# Designing a minibinder against a Caudoviricetes tail assembly chaperone

The target, a tail assembly chaperone from Caudoviricetes or possibly one domain of it, has the sequence: METYTTTAAGRTVELEIVENAPAGYAVNFHQLDECIGHIEFSRGGFTVTTDLGTGGEPVTLGEFSDRFEALGALVAHLTNHLERLEYAEELPAVQDPADADDLLMDLLDPEVYGDDYGPAARRDVLRRAAYDMGIIDRRAHAEMLPVIAKRAADMIAEEMGPKLLEALKQDTVDELAAAGWTADYYRTAFRHPERGALALAYYSDRVMAYLENGDELKFSRTNLSAARLAHTITAMTTR

The starting design is a minibinder of 73 residues: MSVTEIFDELFDELEEIKEEIEEELEDFLDEIKDDFPSPRDYRRFAREVMEFLNAIYAKLIILLFRLERKANR

The two are predicted to dock like this:
């Protein structure tokens, strides 16, 4: 068995070339587990046939003197077949998944994600979301764009949540250190020589601060900065 | 051994216990990964479990600080 990688209809495709007795090859499209045609040896040449998209009757695509020209005919037929399938599936125009950027921006808070998800990064996430939905080579039906945008927003939230949390944890250690607090290895426990002890628990939607005196402070993650967190904690422990 | 030294050892032991629990939870989470309807549901659950452990650890730390202060009165 021989494999051949090429591009058809803007897609990367893997073709499997399998010997097919008595004389010739069957050519399979690996990704769909689909035979796309046959190359038969006859009279010093190569005869190419396919039943892909023909309603079940074999059709001759031509006769060629060169094996690679014969394979090229099958690739051209596969290209046309994939394009026909895409056309038949789409009554509205085919669009790049990145065209959903305005819909994605309606779902995101740019002030939270802006530096990490600029225009190029958002295009990439939209295309990844579409690919995850089986939309290959950036060709989406227009009715899919809202679904793609929602999936991309969910992927951004999953990717950025941990990063934003880690940044907040480290920034909070730095701000508390400026106020005289010393953090443990996990950035959870803090000691101050005059203000006592503090423990922080970080959640996806809040930060809880547990003070040595038994007070519990709750900080919504919405618009929370490490500076505001550290300032409030330090003010609440003044003695 | 002084009160301060006793509590330093207790803080160290609590940290070691937390690390051991984390490792066991990670192993358990790996064992049940395929029981979830989707990878997204698994990741959400795993994150919530680790957040819960961290919250318990924070509360235990504060308890130890308060006990240490009472012991030094």
């Amino acid at each position: 068995m021989e494999t051949y990688t090429t591009t058809a209809a803007g897609r990367t495709v893997e073709l499997e070339i399998v010997e097919n007795a008595p004389a010739g090859y069957a050519v399979n499209f690996h990704q769909l587990d689909e035979c796309i045609g046959h190359i038969e040896f006859s009279r010093g040449g190569f005869t190419v046939t396919t039943d892909l998209g023909t309603g079940g009757e074999p059709v001759t695509l031509g006769e060629f003197s060169d094996r690679f020209e014969a394979l090229g005919a099958l690739v051209a037929h596969l290209t046309n077949h994939l394009e026909r399938l895409e056309y038949a599936e789409e009554l509205p125009a085919v669009q790049d998944p990145a065209d959903a950027d305005d819909l994605l921006m309606d779902l995101l808070d740019p002030e939270v994600y802006g530096d990490d998800y600029g225009p190029a990064a958002r295009r990439d996430v939209l295309r990844r979301a579409a690919y995850d939905m089986g939309i290959i080579d950036r060709r989406a039906h227009a009715e899919m764009l809202p679904v793609i945008a929602k999936r991309a927003a969910d992927m951004i939230a999953e990717e950025m949540g941990p990063k934003l949390l880690e940044a907040l944890k480290q920034d909070t250690v730095d701000e508390l250190a400026a106020a005289g607090w010393t953090a443990d290895y996990y950035r959870t426990a803090f000691r101050h020589p005059e203000r006592g002890a503090l423990a922080l628990a970080y959640y996806s939607d809040r930060v809880m601060a547990y003070l040595e005196n038994g007070d519990e402070l709750k900080f919504s993650r919405t618009n929370l900065s490490a500076a505001r967190l550290a300032h409030t904690i330090t003010a609440m422990t003044t003695r | 051994m002084s009160v301060t030294e006793i509590f330093d050892e207790l803080f160290d032991e609590l940290e070691e216990i937390k690390e051991e629990i984390e490792e066991e939870l990670e192993d358990f989470l790996d064992e049940i990964k395929d029981d979830f309807p989707s990878p997204r549901d698994y990741r959400r659950f795993a994150r919530e479990v680790m957040e819960f452990l961290n919250a318990i650890y924070a509360k235990l730390i504060i308890l130890l600080f308060r006990l240490e202060r009472k012991a030094n009165r």

The site centers on a set of target strands and their adjoining loops. Binder helix 2 lies across the strands, placing Y57, A58, K59, I61, I62 and F65 against a surface that includes target T188, A189, A197, L198, A199 and Y210. Binder E51 rests on target Y203, while E15, K18 and E19 of helix 1 gather around target Y186. Salt bridges join binder R43, E68 and R69 to target E158, R191 and E212, respectively.

All structures and binding outcomes described here are computed, not measured. Each candidate is made from the incumbent, the best design so far, and compared with it.

## 1. F65Q

The F65Q candidate is predicted to bind worse. In the incumbent, F65 on helix 2 lies against target A189, R191 and A197. Glutamine offers a polar amide in place of a broad aromatic face, probably a poor cover for the two alanines. The candidate cannot be placed on the target with confidence, and F65 stays.

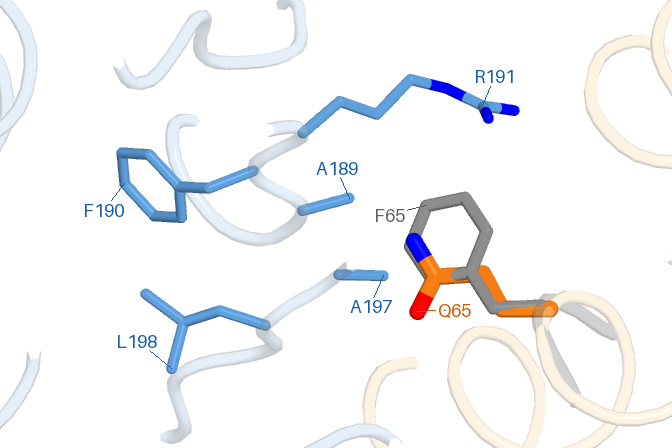
F65Q near target A189, R191 and A197, with the old side chain in gray, the new one in orange and target residues in blue. These views use one predicted model apiece and draw its polar contacts as dashes; a bond that most other predictions lack is treated as absent in the text.

## 2. E19L/A58E

Computed binding goes down with E19L/A58E. Binder E19 on helix 1 hydrogen-bonds to target Y186, which a leucine side chain cannot do. A58 on helix 2 sits against target Y210, where glutamate would add both bulk and charge. Either substitution could be responsible, and no reliable bound arrangement emerges to distinguish them. Neither is kept.

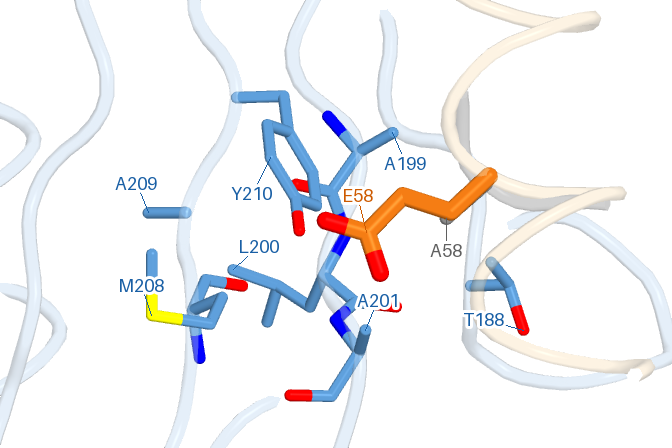
A58E with target A199, A201 and Y210 among the surrounding residues.

## 3. F52E

With F52E, the design is predicted to bind far better. F52 on helix 2 makes no consistent contact with the target, whereas E52 rests against target Y203 and hydrogen-bonds to it. Binder A55 also comes against Y203, and I62 reaches target A197 and L211, although K18 leaves target Y186. The new polar contact plausibly helps seat the whole helix. This candidate becomes the incumbent.

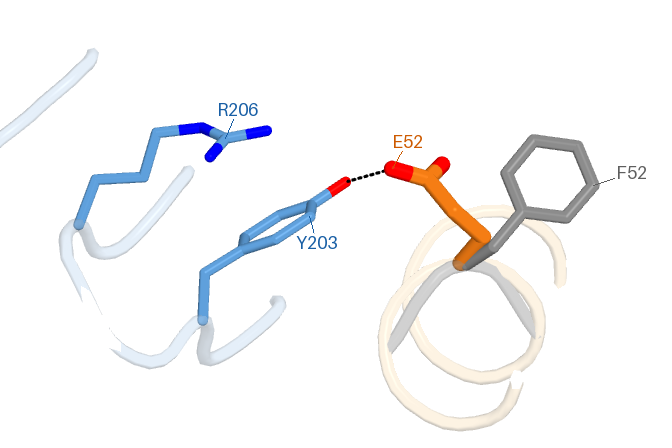
F52E beside target Y203 and R206.

## 4. A55T

A55T is predicted to be strongly deleterious. The methyl group of binder A55 lies against target Y203, and threonine replaces this contact with a hydrogen bond. Farther along helix 2, I62 loses target A197 while I61 gains A199. The branched side chain may disturb a close fit, at a cost the hydrogen bond does not repay. Alanine is retained.

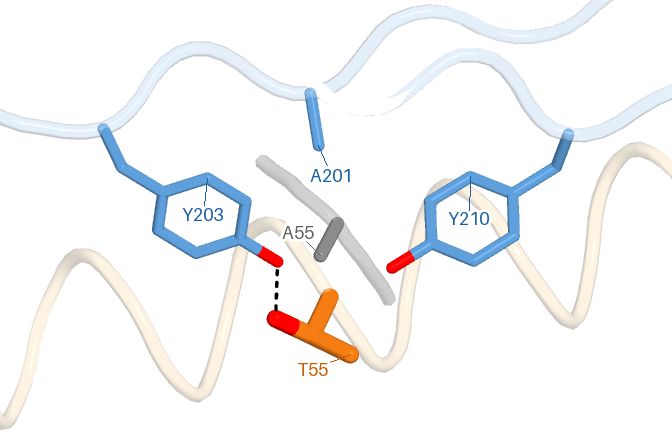
A55T among target A201, Y203 and Y210.

## 5. A55L

The A55L candidate is predicted to bind much worse, and its position on the target is uncertain. Leucine is nonpolar, like the alanine that touches target Y203, but considerably larger. Since polar and nonpolar enlargements both fare badly, lack of room is the likeliest explanation. The incumbent stands.

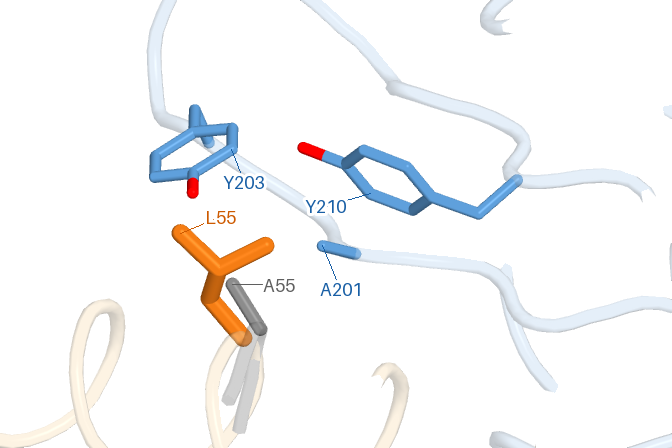
A55L with target A201, Y203 and Y210.

## 6. E15A/F65D

Computed binding falls sharply for E15A/F65D. Alanine removes the hydrogen bond from binder E15 to target Y186, while aspartate puts a short, charged group where F65 covers target A189, R191 and A197. No dependable model of the complex results. The loss agrees with F65Q, but it cannot be divided between the two substitutions, and both are dropped.

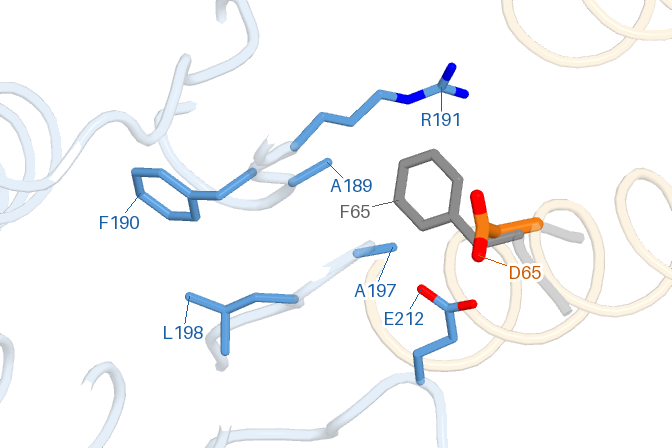
F65D near target A189, R191 and A197.

## 7. E51L/I62K

Together, E51L and I62K are predicted to be highly deleterious. Binder E51 touches target Y203 and hydrogen-bonds to the backbone of S204, while I62 nestles among target A197, L198, A199, Y210 and L211. Leucine cannot make that bond, and lysine brings a charge into largely nonpolar surroundings. Either might explain why the candidate has no well-defined placement. The incumbent is unchanged.

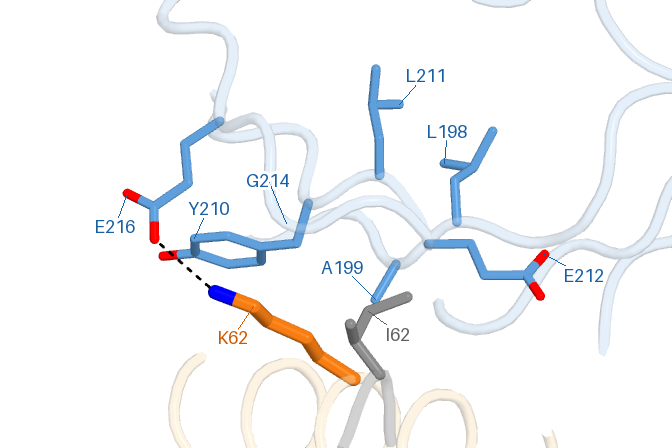
I62K with target L198, A199, Y210 and L211.

## 8. E15F

The design carrying E15F is predicted to bind far worse. Phenylalanine still touches target Y186 but cannot keep the hydrogen bond made by E15. Its helix 1 neighbor E19 also loses its bond to Y186, and binder I62 loses target A197 as I61 gains A199. The bulky ring may be unsettling the fit around the tyrosine. E15 stays.

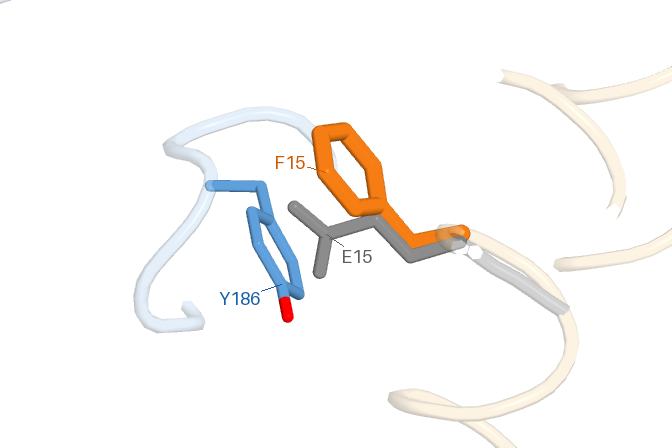
E15F beside target Y186.

## 9. E51R

E51R sends computed binding steeply down and is not kept. The glutamate lies on target Y203 and accepts a hydrogen bond from the S204 backbone. An arginine side chain is longer, positively charged and unable to accept such a bond. That mismatch is a reasonable explanation, though the candidate's contacts are too uncertain to confirm it.

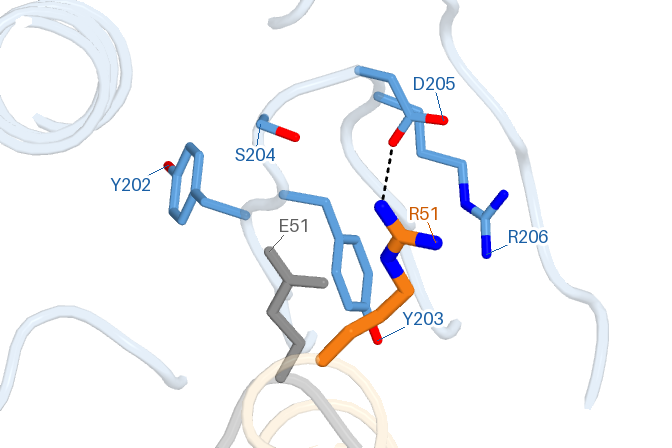
E51R near target Y203, S204, D205 and R206.

## 10. E52L/R66I

The E52L/R66I candidate is predicted to bind much worse. Binder L52 loses the hydrogen bond and packing that E52 makes with target Y203, while I66 touches target E212 as R66 does. The binder shifts: E51 trades its bond to target S204 for one to Y203 and a salt bridge with R206, but also nears the like-charged D205. Binder E19 loses its bond to target Y186. The result fits a useful role for E52 without isolating it, and the incumbent remains.

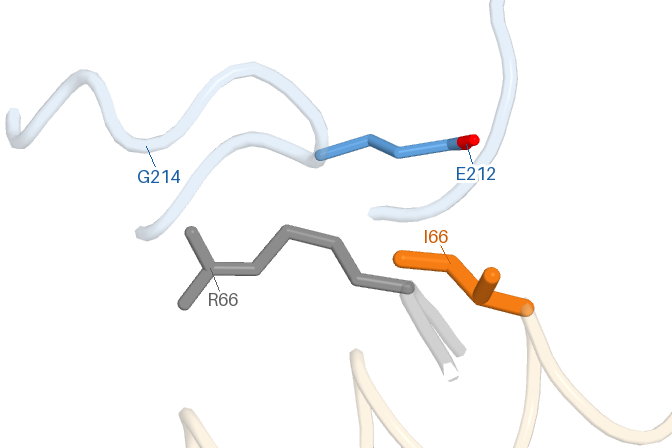
R66I beside target E212 and G214.

## 11. E15D

E15D is predicted to be neutral. The shorter aspartate still rests against target Y186, although the hydrogen bond disappears. That bond therefore seems dispensable, suggesting that the penalty for E15F has more to do with bulk or lost polarity. With no gain, the incumbent keeps E15.

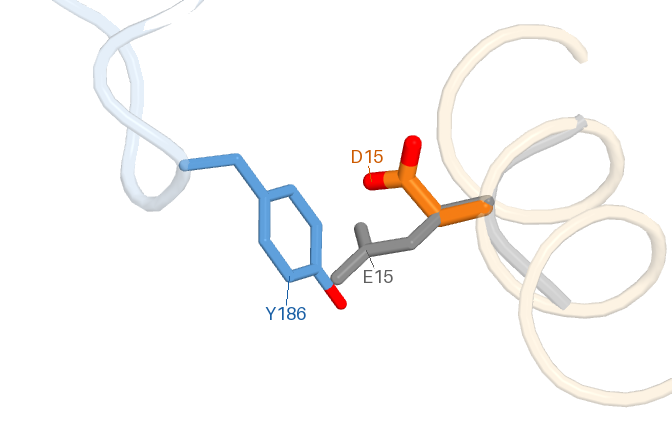
E15D next to target Y186.

## 12. R40L

Computed binding goes up with R40L. Near the start of helix 2, R40 sits close to another positive charge, target R151. Leucine removes this pairing and packs against D154, M155 and E158 on a target helix. Binder R44 and R47 gain salt bridges to D154 and E158, respectively, and F11 meets target Y185, while I61 and I62 lose target A189 and A199. Relief of repulsion and new packing probably both contribute. The candidate becomes the incumbent.

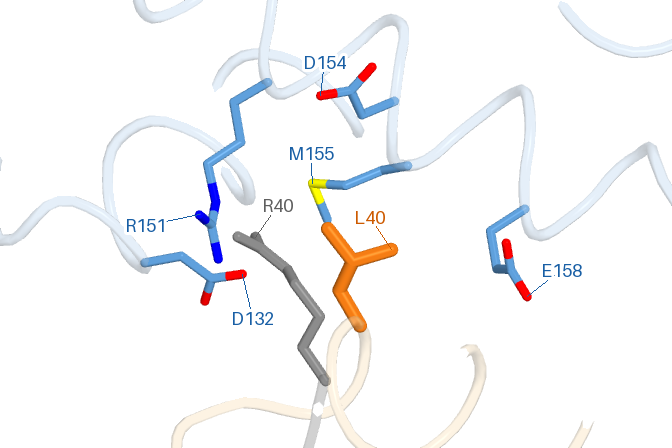
R40L among target D132, R151, D154, M155 and E158.

## 13. R47L

R47L is predicted to be strongly deleterious. Binder R47 links two parts of the site, forming a salt bridge with target E158 and a hydrogen bond with S204. Leucine only grazes S204. The losses spread, as binder L40 leaves E158 and R44 loses its bridge to target D154. The arginine appears to hold this end of helix 2 in place, and it is retained.

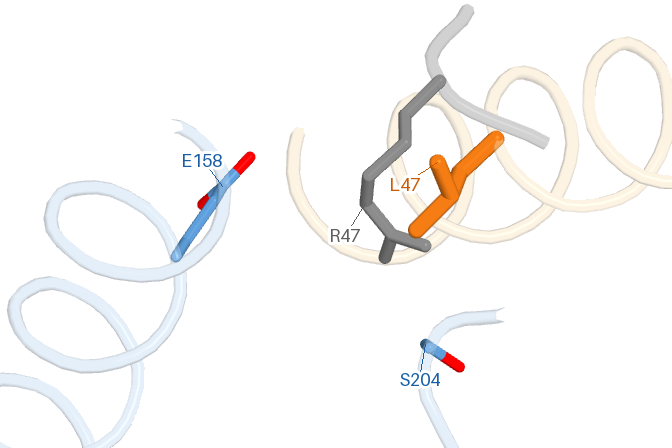
R47L with target E158 and S204.

## 14. K59F

The K59F candidate is predicted to bind worse. Both lysine and phenylalanine at this helix 2 position lie against target Y210, and binder A58 even gains a contact with target A201. These contacts do not explain the decline. K59 stays.

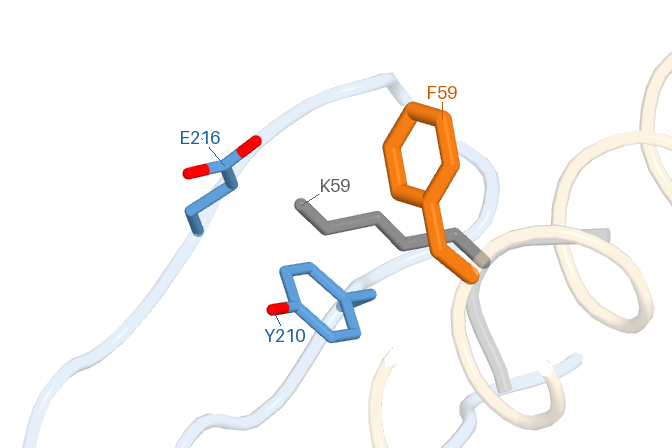
K59F near target Y210 and E216.

## 15. R44H

With R44H, computed binding goes down. Binder R44 forms a salt bridge with target D154 and rests on E158, whereas histidine makes only marginal contact with E158. Binder R47 also loses its hydrogen bond to target S204. Shorter and mostly uncharged, histidine probably lacks the reach and charge this acidic patch favors, so R44 is kept.

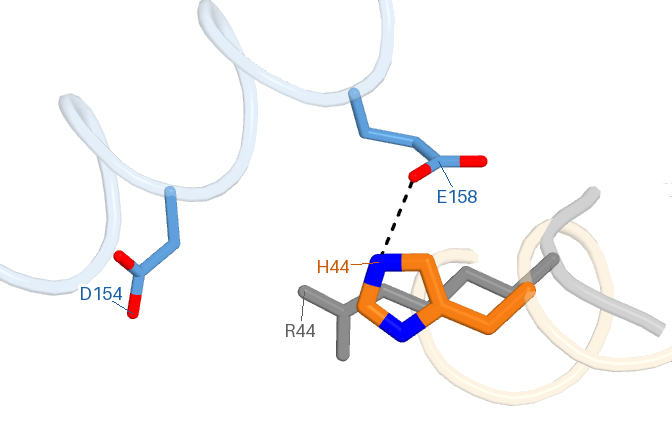
R44H facing target D154 and E158.

## 16. R66L

R66L is predicted to be deleterious. Late in helix 2, R66 lies along target E212 and hydrogen-bonds to its backbone. Leucine makes no such bond and scarcely reaches the residue, and binder I62 loses touch with E212 as well. A long hydrogen-bond donor seems to suit this loop, so R66I may have contributed to the earlier decline with E52L/R66I. The incumbent stands.

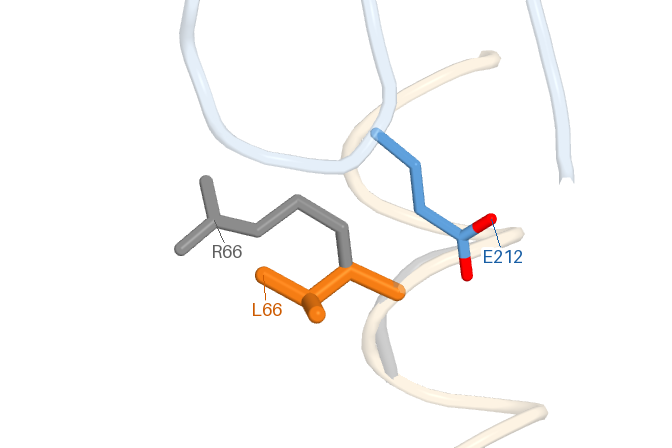
R66L beside target E212.

## 17. E51Q/I62A

The E51Q/I62A candidate is predicted to bind about as well as the incumbent. Binder Q51 preserves the contacts with target Y203 and the S204 backbone, and adds a hydrogen bond to the S204 side chain. A62 keeps only target Y210 from the broad patch covered by isoleucine. Helix 1 gains contacts with target Y185 and Y186, while binder R44 loses its salt bridge and R66 its hydrogen bond. Gains may offset losses, so neither substitution is shown to be neutral alone. Neither is carried forward.

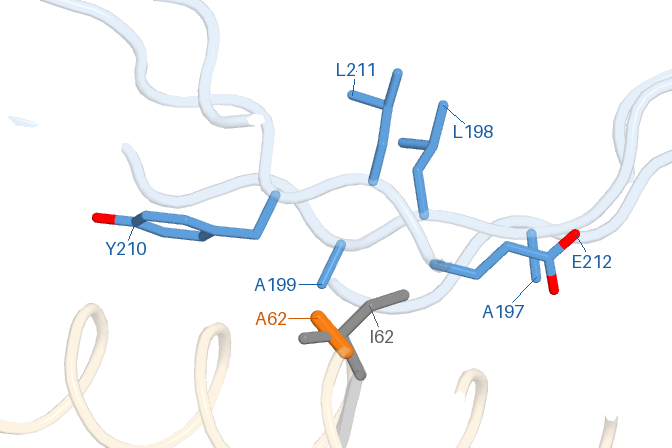
I62A among target A197, L198, A199, Y210, L211 and E212.

## 18. F11R/I61L

The paired substitutions F11R/I61L are predicted to be beneficial. On helix 1, R11 keeps the contact F11 makes with target Y185 and adds a hydrogen bond, though it also approaches the like-charged target R191. On helix 2, L61 touches target Y185 and T188 just as isoleucine does. Binder F65 loses target A189, and E68 loses its salt bridge to R191. The new hydrogen bond or a better leucine fit could explain the gain, but neither is tested separately. Both substitutions enter the incumbent.

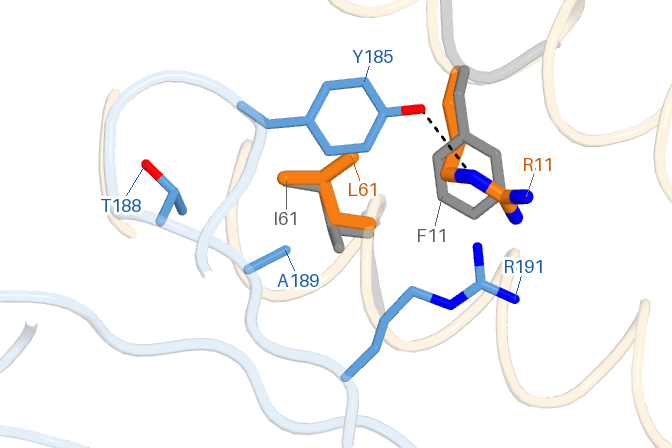
F11R and I61L with target Y185, T188, A189 and R191.

## The resulting design

The best design overall carries F11R/R40L/F52E/I61L, and its sequence is: MSVTEIFDELRDELEEIKEEIEEELEDFLDEIKDDFPSPLDYRRFAREVMEELNAIYAKLLILLFRLERKANR

It is predicted to bind far better than the starting design, with a confidently modelled interface. E52 is not among its steady contacts, so the benefit of F52E may extend beyond the hydrogen bond first seen with target Y203.

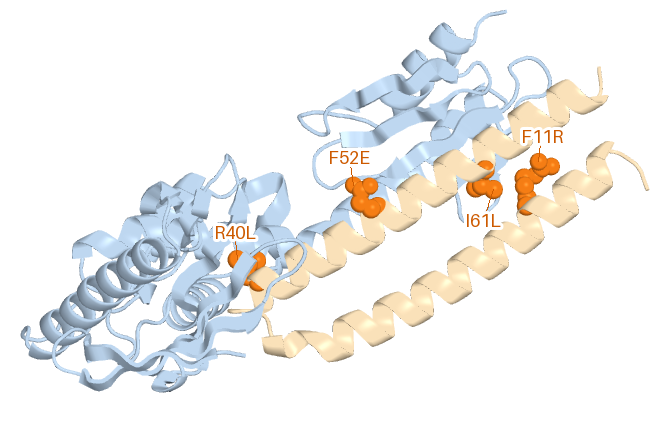
The final complex, with the target in pale blue, the binder in pale orange and side chains that differ from the start as orange spheres.

## What this target wants from a binder

The predictions favor a closely fitted helix 2 with nonpolar side chains over the target strands. Binder position 65 prefers phenylalanine to the polar replacements tried, and position 55 needs to stay small against target Y203. A58, K59, L61 and I62 complete this face, although alanine at 62 is tolerated alongside Q51.

At the target helix, the predictions favor leucine at binder position 40, near R151 and M155, and arginines at 44 and 47, facing D154 and E158. The target loops suit polar partners: a hydrogen-bond acceptor at binder position 51 for the S204 backbone, arginine at 66 for the E212 backbone, and a modestly sized acidic residue at 15 for Y186. Glutamate is favored over phenylalanine at 52, and R11 is supported only in combination with L61.

The choices to avoid, by these predictions, are a positive charge at binder position 40 or 51, extra bulk at 55, phenylalanine at 15 or 59, and shorter side chains in place of the arginines at 44, 47 and 66.